Shaping a nanobody against an Enterococcus head-tail connector protein

A tyrosine near the start of the target's chain is the landmark of this binding site, a mostly helical surface on a head-tail connector protein from Enterococcus. The binder is a nanobody, a single antibody domain. All structures here are computed, and every verdict on binding is a prediction from the modelled interface rather than a measurement.

Target sequence: MTIEELKNYLRIDTKSDDSLLEMLRLSAEAYILGAVDNQEQAKLDARFKLAVALLVGSWYESRSNESASTSEIPFGVQSIITQLRGV

Starting nanobody: QVQLVESGGGLVQAGGSLTLSCVASGRTFSIQTMGWFRQAPGKEREFVAAIYWEFGFTNYADSVKGRFTISRDDAKNTVYLQMNSLKPEETAVYYCAAADRVVSRPRPSSFDYWGQGTQVTVSS

Folding the sequences together gives this model.
């Protein structure tokens, strides 16, 4: 997933956080792909993009210090990972 | 810009079923997340279910998982909430909500558009 796609899904209009968002994107992709058996098939699934957007969105929101713990995985992401393992 | 209209609420006995509908109109092409919230008397509005429009993926509150199903009809710009095995504590006003973005944490403040609500009353 490109940084531009990610920013569109999250409605982030500024460029000032692009480096942070790219790091978060790479971390999110690594986290999800590390949990599936068939990485190449998982990358082709539309739910992969959603899982990345959910995870980055959660981490990006949490940088404000008022949010829930950044160590928690959003419940929706775990469900997607479970589904992606079945591909 | 976007209007949401809920329908399908009413009185149902405990253990019964009910289907809510939410029709979106206006500039709906930008909607990425739709969901349902509910508010019981004297309580805060709480998350029930969400659907990520482009992806068809669904997410549920733990208290309703396995009993409620959120779904969509693209042609009608409509989201449904099928509620089965209803409990008296699920008596509330149910609100449809929508956002122009993927919502990672489904809090009321994360949603941009709201319906007027539909009353669901579950009698014992």
């Amino acid at each position: 997933m490109t940084i531009e796609e990610l920013k569109n899904y999250l409605r982030i209009d500024t460029k000032s956080d692009d480096s942070l968002l790219e790091m978060l994107r790479l971390s999110a992709e690594a986290y999800i792909l590390g949990a599936v058996d068939n990485q190449e098939q998982a990358k082709l699934d539309a739910r992969f993009k959603l899982a990345v957007a959910l995870l980055v969105g959660s981490w990006y929101e949490s940088r404000s210090n008022e949010s829930a713990s950044t160590s928690e995985i959003p419940f929706g992401v775990q469900s997607i990972i479970t589904q992606l393992r079945g591909v | 810009q976007v209007q949401l209209v809920e329908s399908g609420g009413g009185l149902v006995q405990a253990g019964g079923s009910l289907t809510l509908s939410c029709v979106a109109s206006g500039r709906t092409f930008s909607i990425q997340t739709m969901g349902w919230f509910r508010q019981a008397p004297g309580k805060e509005r709480e998350f029930v279910a969400a659907i990520y429009w482009e992806f068809g993926f669904t997410n549920y509150a733990d208290s309703v998982k396995g009993r409620f199903t959120i779904s969509r009809d693209d042609a009608k710009n409509t989201v449904y909430l099928q509620m089965n095995s209803l409990k008296p504590e699920e008596t509330a006003v149910y609100y449809c909500a929508a956002a122009d973005r993927v919502v990672s944490r489904p809090r009321p403040s994360s949603f941009d558009y709201w319906g007027q609500g539909t009353q669901v009353t579950v009698s014992s």

Numbering is sequential along each chain, with no antibody scheme applied. At the outset, all three of the nanobody's binding loops, CDR1, CDR2 and CDR3, reach the landmark, target Tyr9. Substitutions are always in the nanobody. Each candidate is made from and compared with the working design, the best so far, which at first is the starting sequence.

1. What happens with Phe57→Tyr + Asp100→Glu? Phe57, in CDR2, rests against target Leu50, Gly76 and Ile80, while Asp100, in CDR3, only grazes target Arg11. Result: a large predicted loss. The model finds no reliable placement for the nanobody, so there are no new contacts to read. Both changes are chemically modest, an added hydroxyl and a longer acid, and the old contacts do not explain the drop.

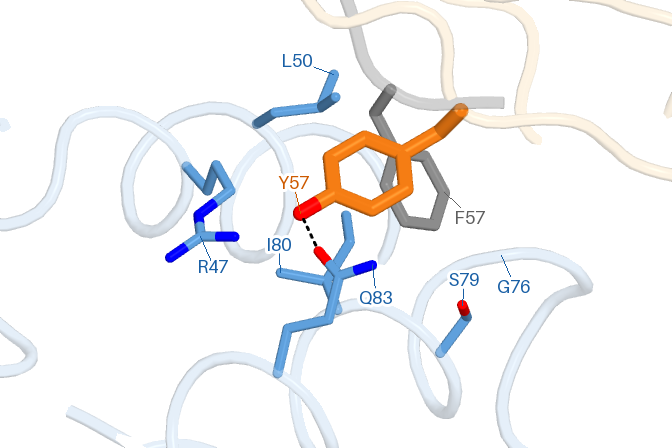
Phe57→Tyr near target Leu50, Gly76, Ile80 and Gln83, with the old side chain gray, the new one orange and target residues blue. Dashes in these pictures mark polar contacts in a single prediction; a bond that most other predictions lack is treated as absent in the text.

2. How does Val102→Leu + Ser104→Thr fare in CDR3? Val102 forms a backbone-to-backbone hydrogen bond with target Tyr9 and touches target Tyr9, Leu50, Ala53 and Leu54. Ser104 lies along target Leu54, Gly57 and Ser58, with hydrogen bonds to Leu54 and Ser58. Result: the pair is predicted to strengthen binding and becomes the working design. Leu102 keeps the backbone bond and the packing with target Tyr9 and Leu50. Thr104 keeps its neighbours but now hydrogen-bonds to target Glu61 instead, and nanobody Phe55 gains contact with target Lys49. A charged partner for the hydroxyl may help, though the credit cannot be divided.

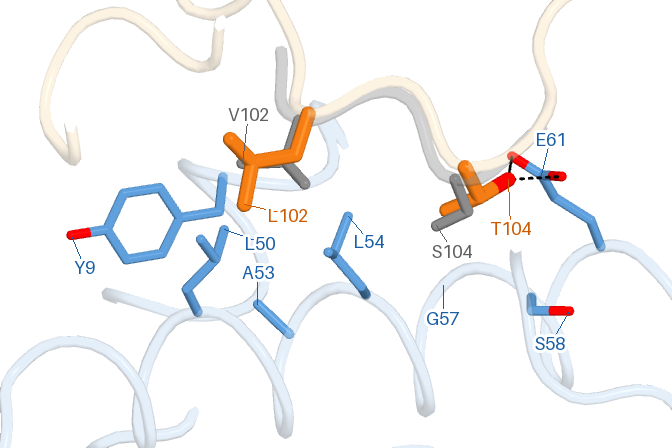
Val102→Leu and Ser104→Thr with target Tyr9, Leu50, Leu54, Gly57, Ser58 and Glu61.

3. What follows from Ser30→Arg + Glu54→Asn + Phe55→Tyr? Ser30, in CDR1, brushes target Arg11. In CDR2, Glu54 touches and hydrogen-bonds to target Tyr9, and Phe55 sits among target Tyr9, Lys49 and Leu50. Result: the candidate ranks far lower, with no dependable binding pose. The shorter Asn may fail to reach the tyrosine, and a hydroxyl on ring 55 may suit its largely nonpolar surroundings poorly. Any of the three changes could be responsible.

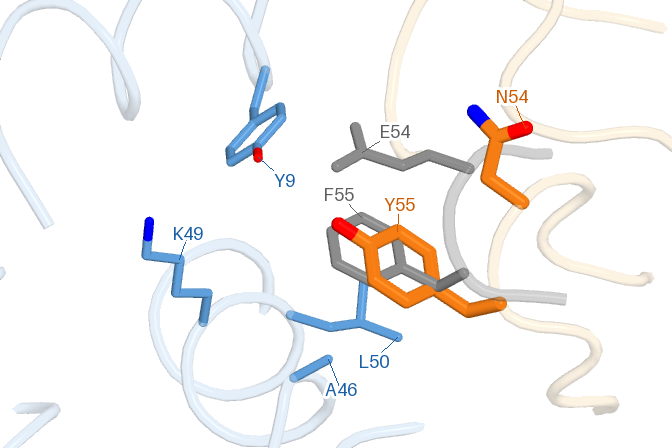
Glu54→Asn and Phe55→Tyr beside target Tyr9, Ala46, Lys49 and Leu50.

4. What is the effect of Ser30→Tyr + Asp100→Phe? Ser30 is at the fringe of target Arg11, while Asp100 now lies against that arginine and hydrogen-bonds to it through its own backbone. Result: predicted binding is about the same, and the working design stays. Tyr30 finds no lasting partner. Phe100 touches target Arg11 without the hydrogen bond, and nanobody Arg101 gains a salt bridge to target Glu61. These changes may offset one another, and an acid at 100 appears dispensable here.

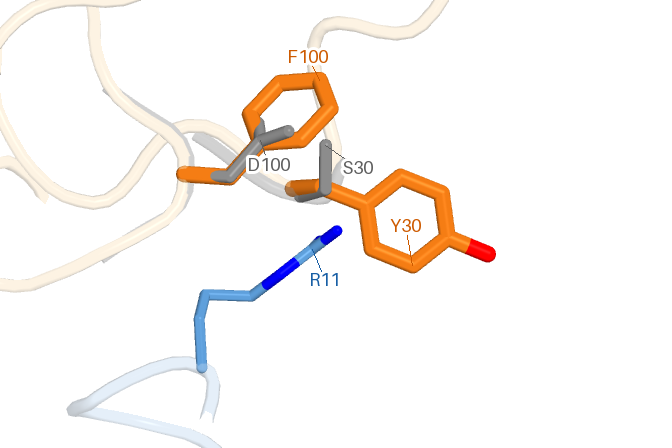
Ser30→Tyr and Asp100→Phe with target Arg11.

5. Where does Ser30→Tyr + Glu54→Gln rank? Ser30 has only its faint contact with target Arg11, and Glu54 holds target Tyr9 by packing and a hydrogen bond. Result: it ranks lower. Tyr30 merely skims the arginine, and Gln54 loses the bond and nearly all contact with the tyrosine. Nanobody Gln32 also leaves target Tyr9, and Phe55 leaves target Lys49. Since Tyr30 appeared in candidate 4 without a net cost, Gln54 is the likelier cause: its neutral amide is probably a poorer acceptor for the tyrosine hydroxyl than a carboxylate.

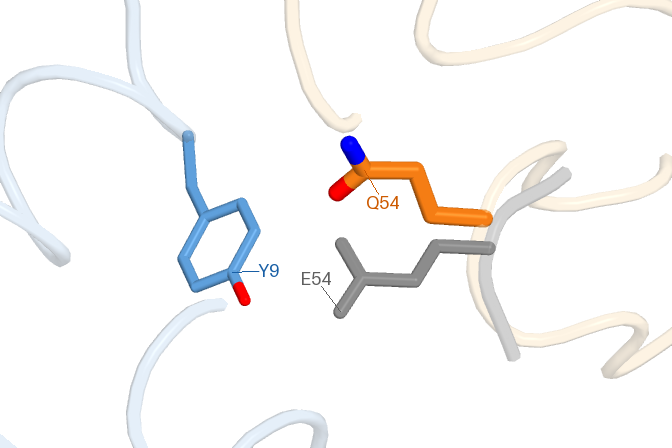
Glu54→Gln beside target Tyr9.

6. What comes of Phe57→Tyr + Pro106→Phe? Phe57 now contacts target Leu50, Ser79 and Ile80, and Pro106, in CDR3, leans on target Phe75. Result: a predicted gain, and both substitutions are carried forward. Tyr57 stays against target Leu50 and Ile80, extends to Gln83, and hydrogen-bonds to Ser79 and Gln83. Phe106 has no persistent target contact, and nanobody Thr104 and Arg105 both lose touch with target Ser58. Tyrosine plausibly suits a nonpolar patch with a polar rim. Yet candidate 1 also contained it, so its value seems to depend on the surrounding sequence.

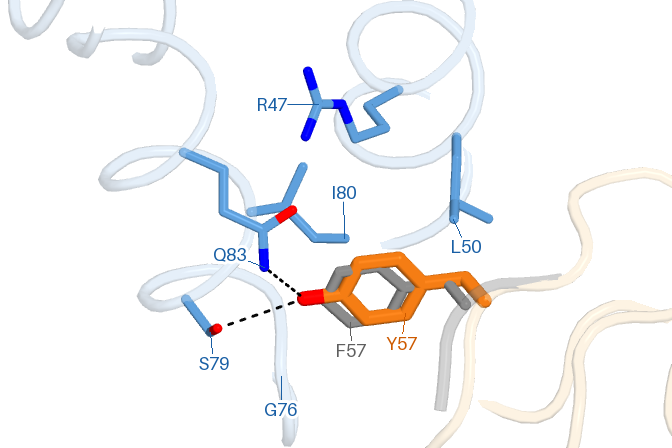
Phe57→Tyr among target Leu50, Ser79, Ile80 and Gln83.

7. How does the model judge Gly56→Asp + Val103→Ala + Arg107→Thr? Gly56 in CDR2 and Arg107 in CDR3 make no steady contact with the target, and Val103 only just reaches target Leu54. Result: the predicted effect is positive, making this the working design. Asp56 and Thr107 remain clear of the target, Ala103 still grazes target Leu54, and nanobody Thr104 loses its contact with that leucine. The contacts do not explain the gain, which might come from loop shape or overall charge.

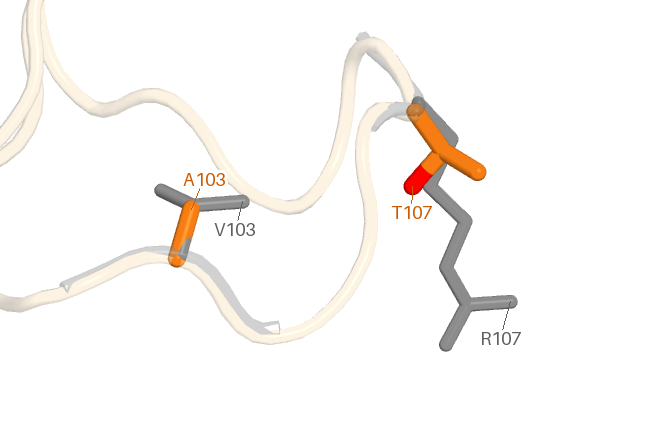
Val103→Ala and Arg107→Thr, with no target residue near enough to be drawn.

8. What does Phe55→Ile + Thr104→His do? Phe55 nestles among target Tyr9, Ala46, Lys49 and Leu50. Thr104 sits against target Gly57 and hydrogen-bonds to target Glu61. Result: this pair is predicted to weaken binding sharply, and no trustworthy pose emerges. Ile is nonpolar but lacks the broad, flat face of a ring, while His replaces a compact hydroxyl side chain with a bulkier one. Either could spoil the fit.

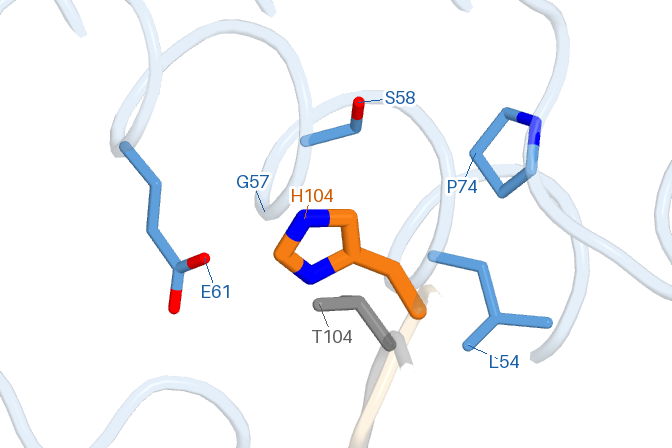
Thr104→His near target Leu54, Gly57, Ser58, Glu61 and Pro74.

9. What about Phe55→Tyr + Thr104→Val? Again the old ring lies between target Tyr9 and the helix bearing Leu50, and the old threonine bonds to target Glu61. Result: by the model, the candidate is much less likely to bind, and its placement is uncertain. Val has nearly the shape of Thr but no hydroxyl to offer the glutamate. Tyr55 brings a hydroxyl into mostly nonpolar surroundings, as in candidate 3. Both are plausible costs, and neither is isolated.

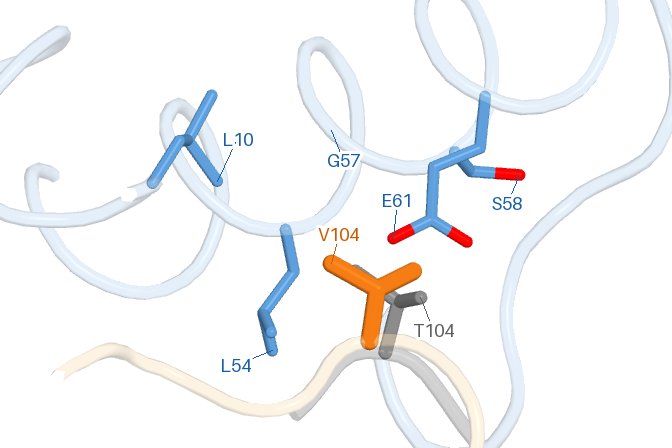
Thr104→Val near target Leu10, Leu54, Gly57, Ser58 and Glu61.

10. How does Tyr52→Asn + Leu102→Gly + Asp112→Gln compare? Tyr52, in CDR2, covers target Leu50 and Leu54. Leu102 touches target Tyr9 and Leu50 and supplies the backbone bond to Tyr9, while Asp112, in CDR3, has no regular partner on the target. Result: it falls far below the working design in the ranking, without a credible pose. Removing two large side chains probably uncovers the target's leucine patch, and a flexible glycine may also loosen the backbone pairing.

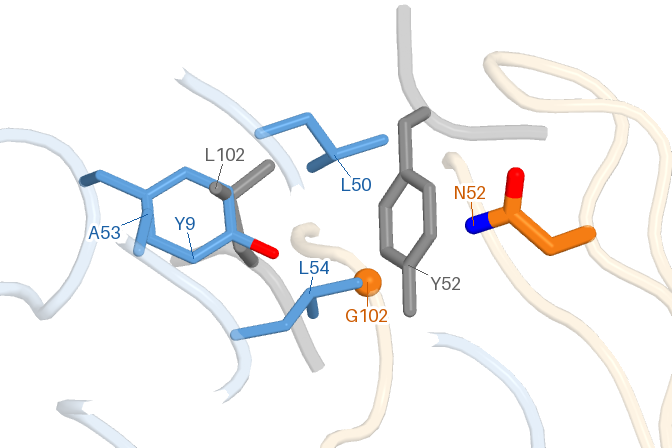
Tyr52→Asn and Leu102→Gly with target Tyr9, Leu50, Ala53 and Leu54.

11. What is predicted for Glu54→Ser + Tyr57→His? Glu54 hydrogen-bonds to target Tyr9. Tyr57 now spans target Arg47, Leu50, Ile80 and Gln83, with a hydrogen bond to Gln83. Result: a steep predicted loss. Ser54 makes no stable contact, and nanobody Gln32 comes away from target Tyr9, as it did in candidate 5. His57 retains only target Leu50 and Ile80. Thr104 regains target Leu54, but both new side chains appear too short to make the former hydrogen bonds.

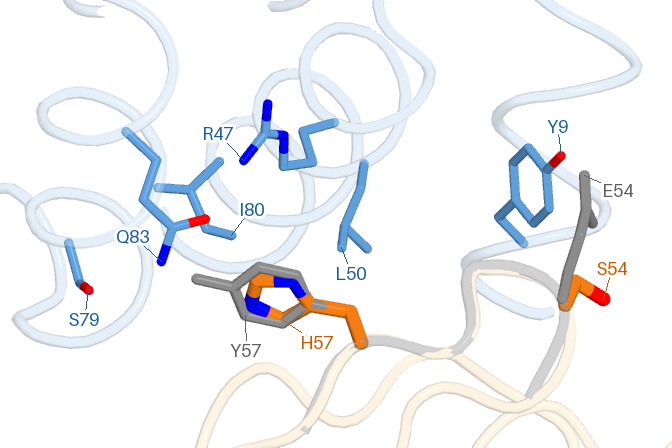
Glu54→Ser and Tyr57→His with target Tyr9, Arg47, Leu50, Ile80 and Gln83.

12. What happens with Tyr57→Phe + Ala99→Asn? Tyr57 lies across target Arg47, Leu50 and Ile80 and bonds to target Gln83, whereas Ala99, in CDR3, stays off the target. Result: the predicted effect is strongly negative. Phe57 still touches target Leu50, Ile80 and Gln83, but the hydrogen bond and the Arg47 contact are gone. Asn99 finds no partner, and nanobody Arg101 picks up target Arg11. This supports a role for the tyrosine hydroxyl, although earlier working designs managed with Phe57, and Asn99 could be disturbing its loop.

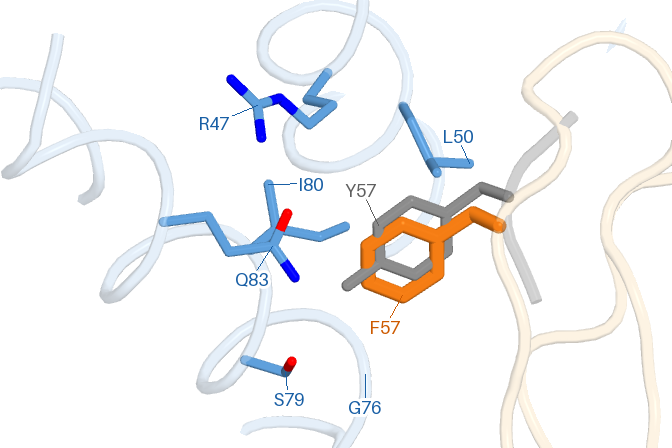
Tyr57→Phe among target Arg47, Leu50, Ile80 and Gln83.

13. Where does Phe29→Ser + Asp100→Glu land? Phe29, in CDR1, has no sustained target contact. In the present working design, Asp100 rests on target Arg11 and forms a salt bridge with it. Result: the ranking is essentially unchanged, so neither substitution is kept. Ser29 remains unengaged, and Glu100 preserves both the packing and the bridge. Nanobody Arg101 adds contact with target Arg11, and Arg105 forms a salt bridge with target Glu61, to no net predicted benefit. The flexible target arginine can probably meet an acid of either length.

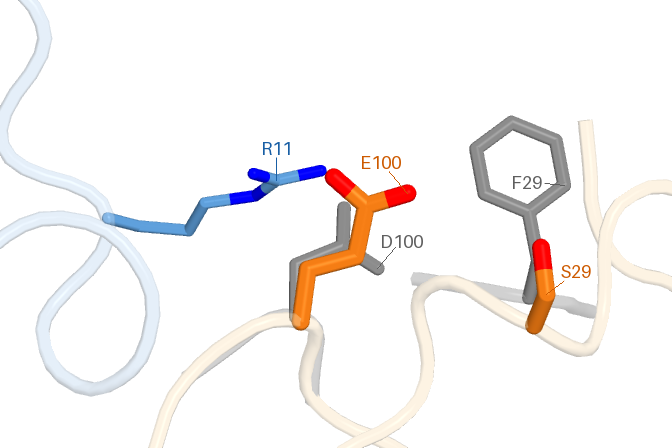
Phe29→Ser and Asp100→Glu with target Arg11.

14. What results from Phe55→Gly + Asp100→Ala + Arg105→Tyr? Phe55 fills the space by target Tyr9, Ala46, Lys49 and Leu50, and Asp100 pairs with target Arg11. Arg105, in CDR3, currently has no steady partner. Result: binding is predicted to be much weaker, and the model cannot settle on a pose. Losing the whole ring at 55 is the leading suspect, since candidate 4 did without the acid at 100. The other two changes may still contribute.

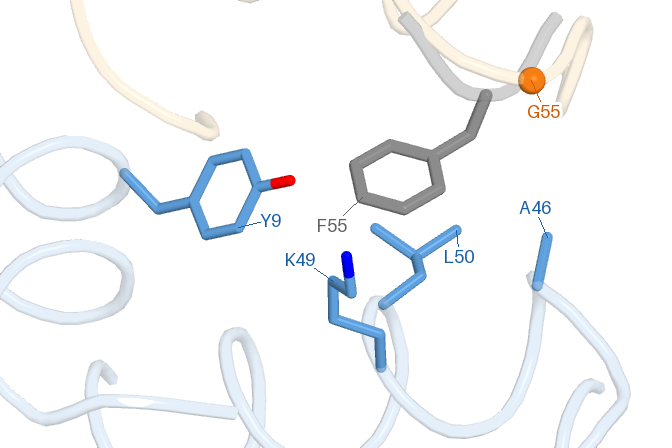
Phe55→Gly, overlaid on the working design's pose, with target Tyr9, Ala46, Lys49 and Leu50.

15. How does Tyr57→Asn + Thr104→Tyr fare? Tyr57 reaches from target Arg47 and Leu50 to Ile80 and Gln83, while Thr104 contacts target Gly57 and bonds to Glu61. Result: the candidate ranks much lower. Asn57 keeps only target Leu50. Tyr104 spreads over target Leu54, Gly57, Ser58, Glu61 and Pro74, hydrogen-bonding to Glu61 and the Gly57 backbone, and nanobody Gln32 bonds to the backbone of target Asn8. These additions apparently cannot make up for the ring lost at 57, so Tyr104 itself may not be at fault.

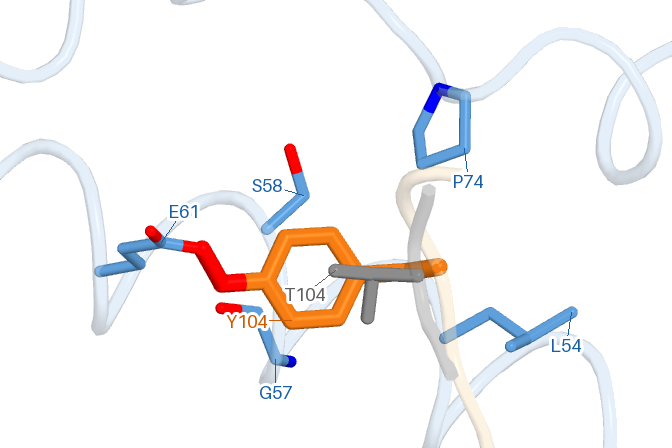
Thr104→Tyr with target Leu54, Gly57, Ser58, Glu61 and Pro74.

16. What is the effect of Ile31→Thr + Asp100→Glu? Ile31, in CDR1, makes no consistent contact, and Asp100 is salt-bridged to target Arg11. Result: there is no appreciable predicted change, and the working design stands. Thr31 stays off the target and Glu100 keeps the bridge. Nanobody Gln32 gains a bond to the backbone of target Asn8, while Arg101 touches target Arg11 and pairs with target Glu61. As in candidate 13, extra polar contacts bring no advantage, perhaps because water competes for them.

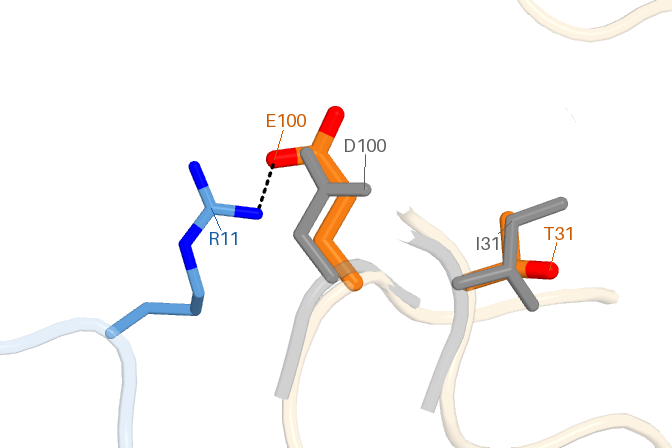
Ile31→Thr and Asp100→Glu with target Arg11.

17. What follows from Phe55→Arg + Ala103→Ser? Phe55 is flanked by target Tyr9, Ala46, Lys49 and Leu50, and Ala103 lightly brushes target Leu54. Result: a heavy predicted loss, with no convincing pose. Arginine would put a positive charge in a mostly nonpolar spot close to target Lys49 and Arg47, which seems a poor match. The share due to Ser103 is unknown.

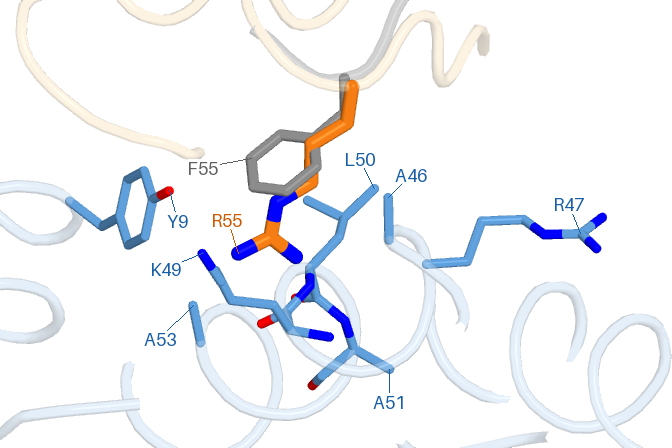
Phe55→Arg, overlaid on the working design's pose, with target Tyr9, Ala46, Arg47, Lys49 and Leu50.

18. How does the model rate Tyr57→Gly + Ala103→Thr? Tyr57 covers target Arg47, Leu50 and Ile80 and bonds to Gln83, while Ala103 is only marginally in touch with target Leu54. Result: this candidate is far less likely to bind, by the model, which cannot place it with confidence. Glycine gives up both ring and hydroxyl, a likely cause given the losses with His and Asn here. Thr103 is not tested separately.

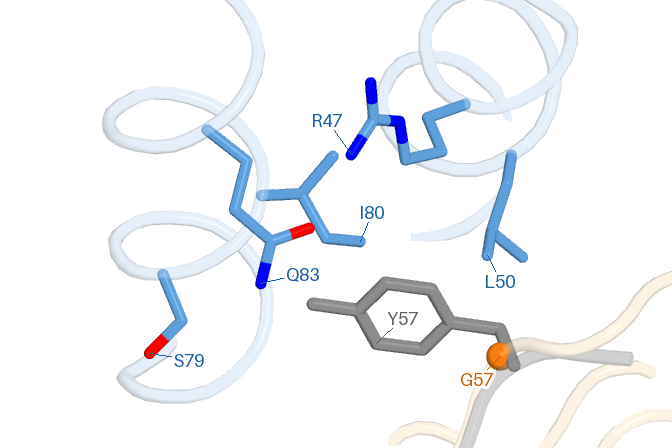
Tyr57→Gly, overlaid on the working design's pose, with target Arg47, Leu50, Ile80 and Gln83.

The best design overall is candidate 7, which carries Gly56→Asp + Phe57→Tyr + Val102→Leu + Val103→Ala + Ser104→Thr + Pro106→Phe + Arg107→Thr. It ranks far higher than the start in predicted binding, and its interface is modelled with confidence.

Final nanobody: QVQLVESGGGLVQAGGSLTLSCVASGRTFSIQTMGWFRQAPGKEREFVAAIYWEFDYTNYADSVKGRFTISRDDAKNTVYLQMNSLKPEETAVYYCAAADRLATRFTPSSFDYWGQGTQVTVSS

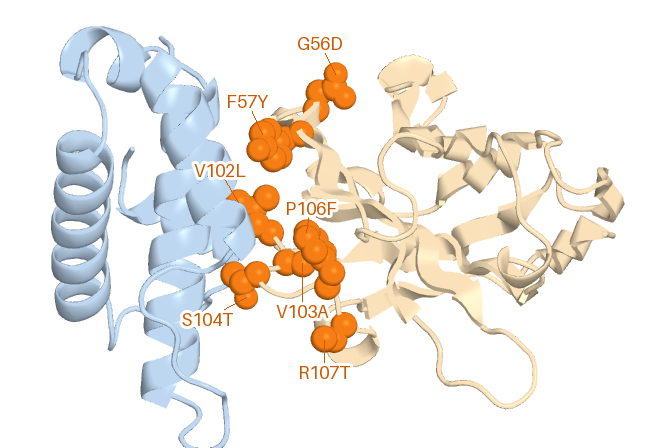
The whole final complex, with the target pale blue, the nanobody pale orange and side chains that differ from the start shown as orange spheres.

The predictions favor a binder that surrounds target Tyr9 and covers target Leu50. In this nanobody, that means an aromatic ring at 52, phenylalanine at 55, and a nonpolar side chain at 102, preferably leucine, with its backbone bonded to target Tyr9. Glutamate at 54 hydrogen-bonds to the same tyrosine, with Gln32 alongside. Toward the edges, the model favors tyrosine at 57, lying on target Leu50 and Ile80 and bonding to Gln83, and threonine at 104, offering a hydroxyl to target Glu61. Position 100 seems more forgiving, as Asp, Glu and Phe can each sit against target Arg11.

The changes to avoid, by these predictions, are replacing Phe55, shortening or neutralizing Glu54, shrinking Tyr57, and stripping the side chains from 52 and 102 together. Additional peripheral salt bridges show no predicted payoff. Because substitutions always come in groups, these preferences are inferences, best supported at positions 54, 55 and 57, where several different replacements point the same way.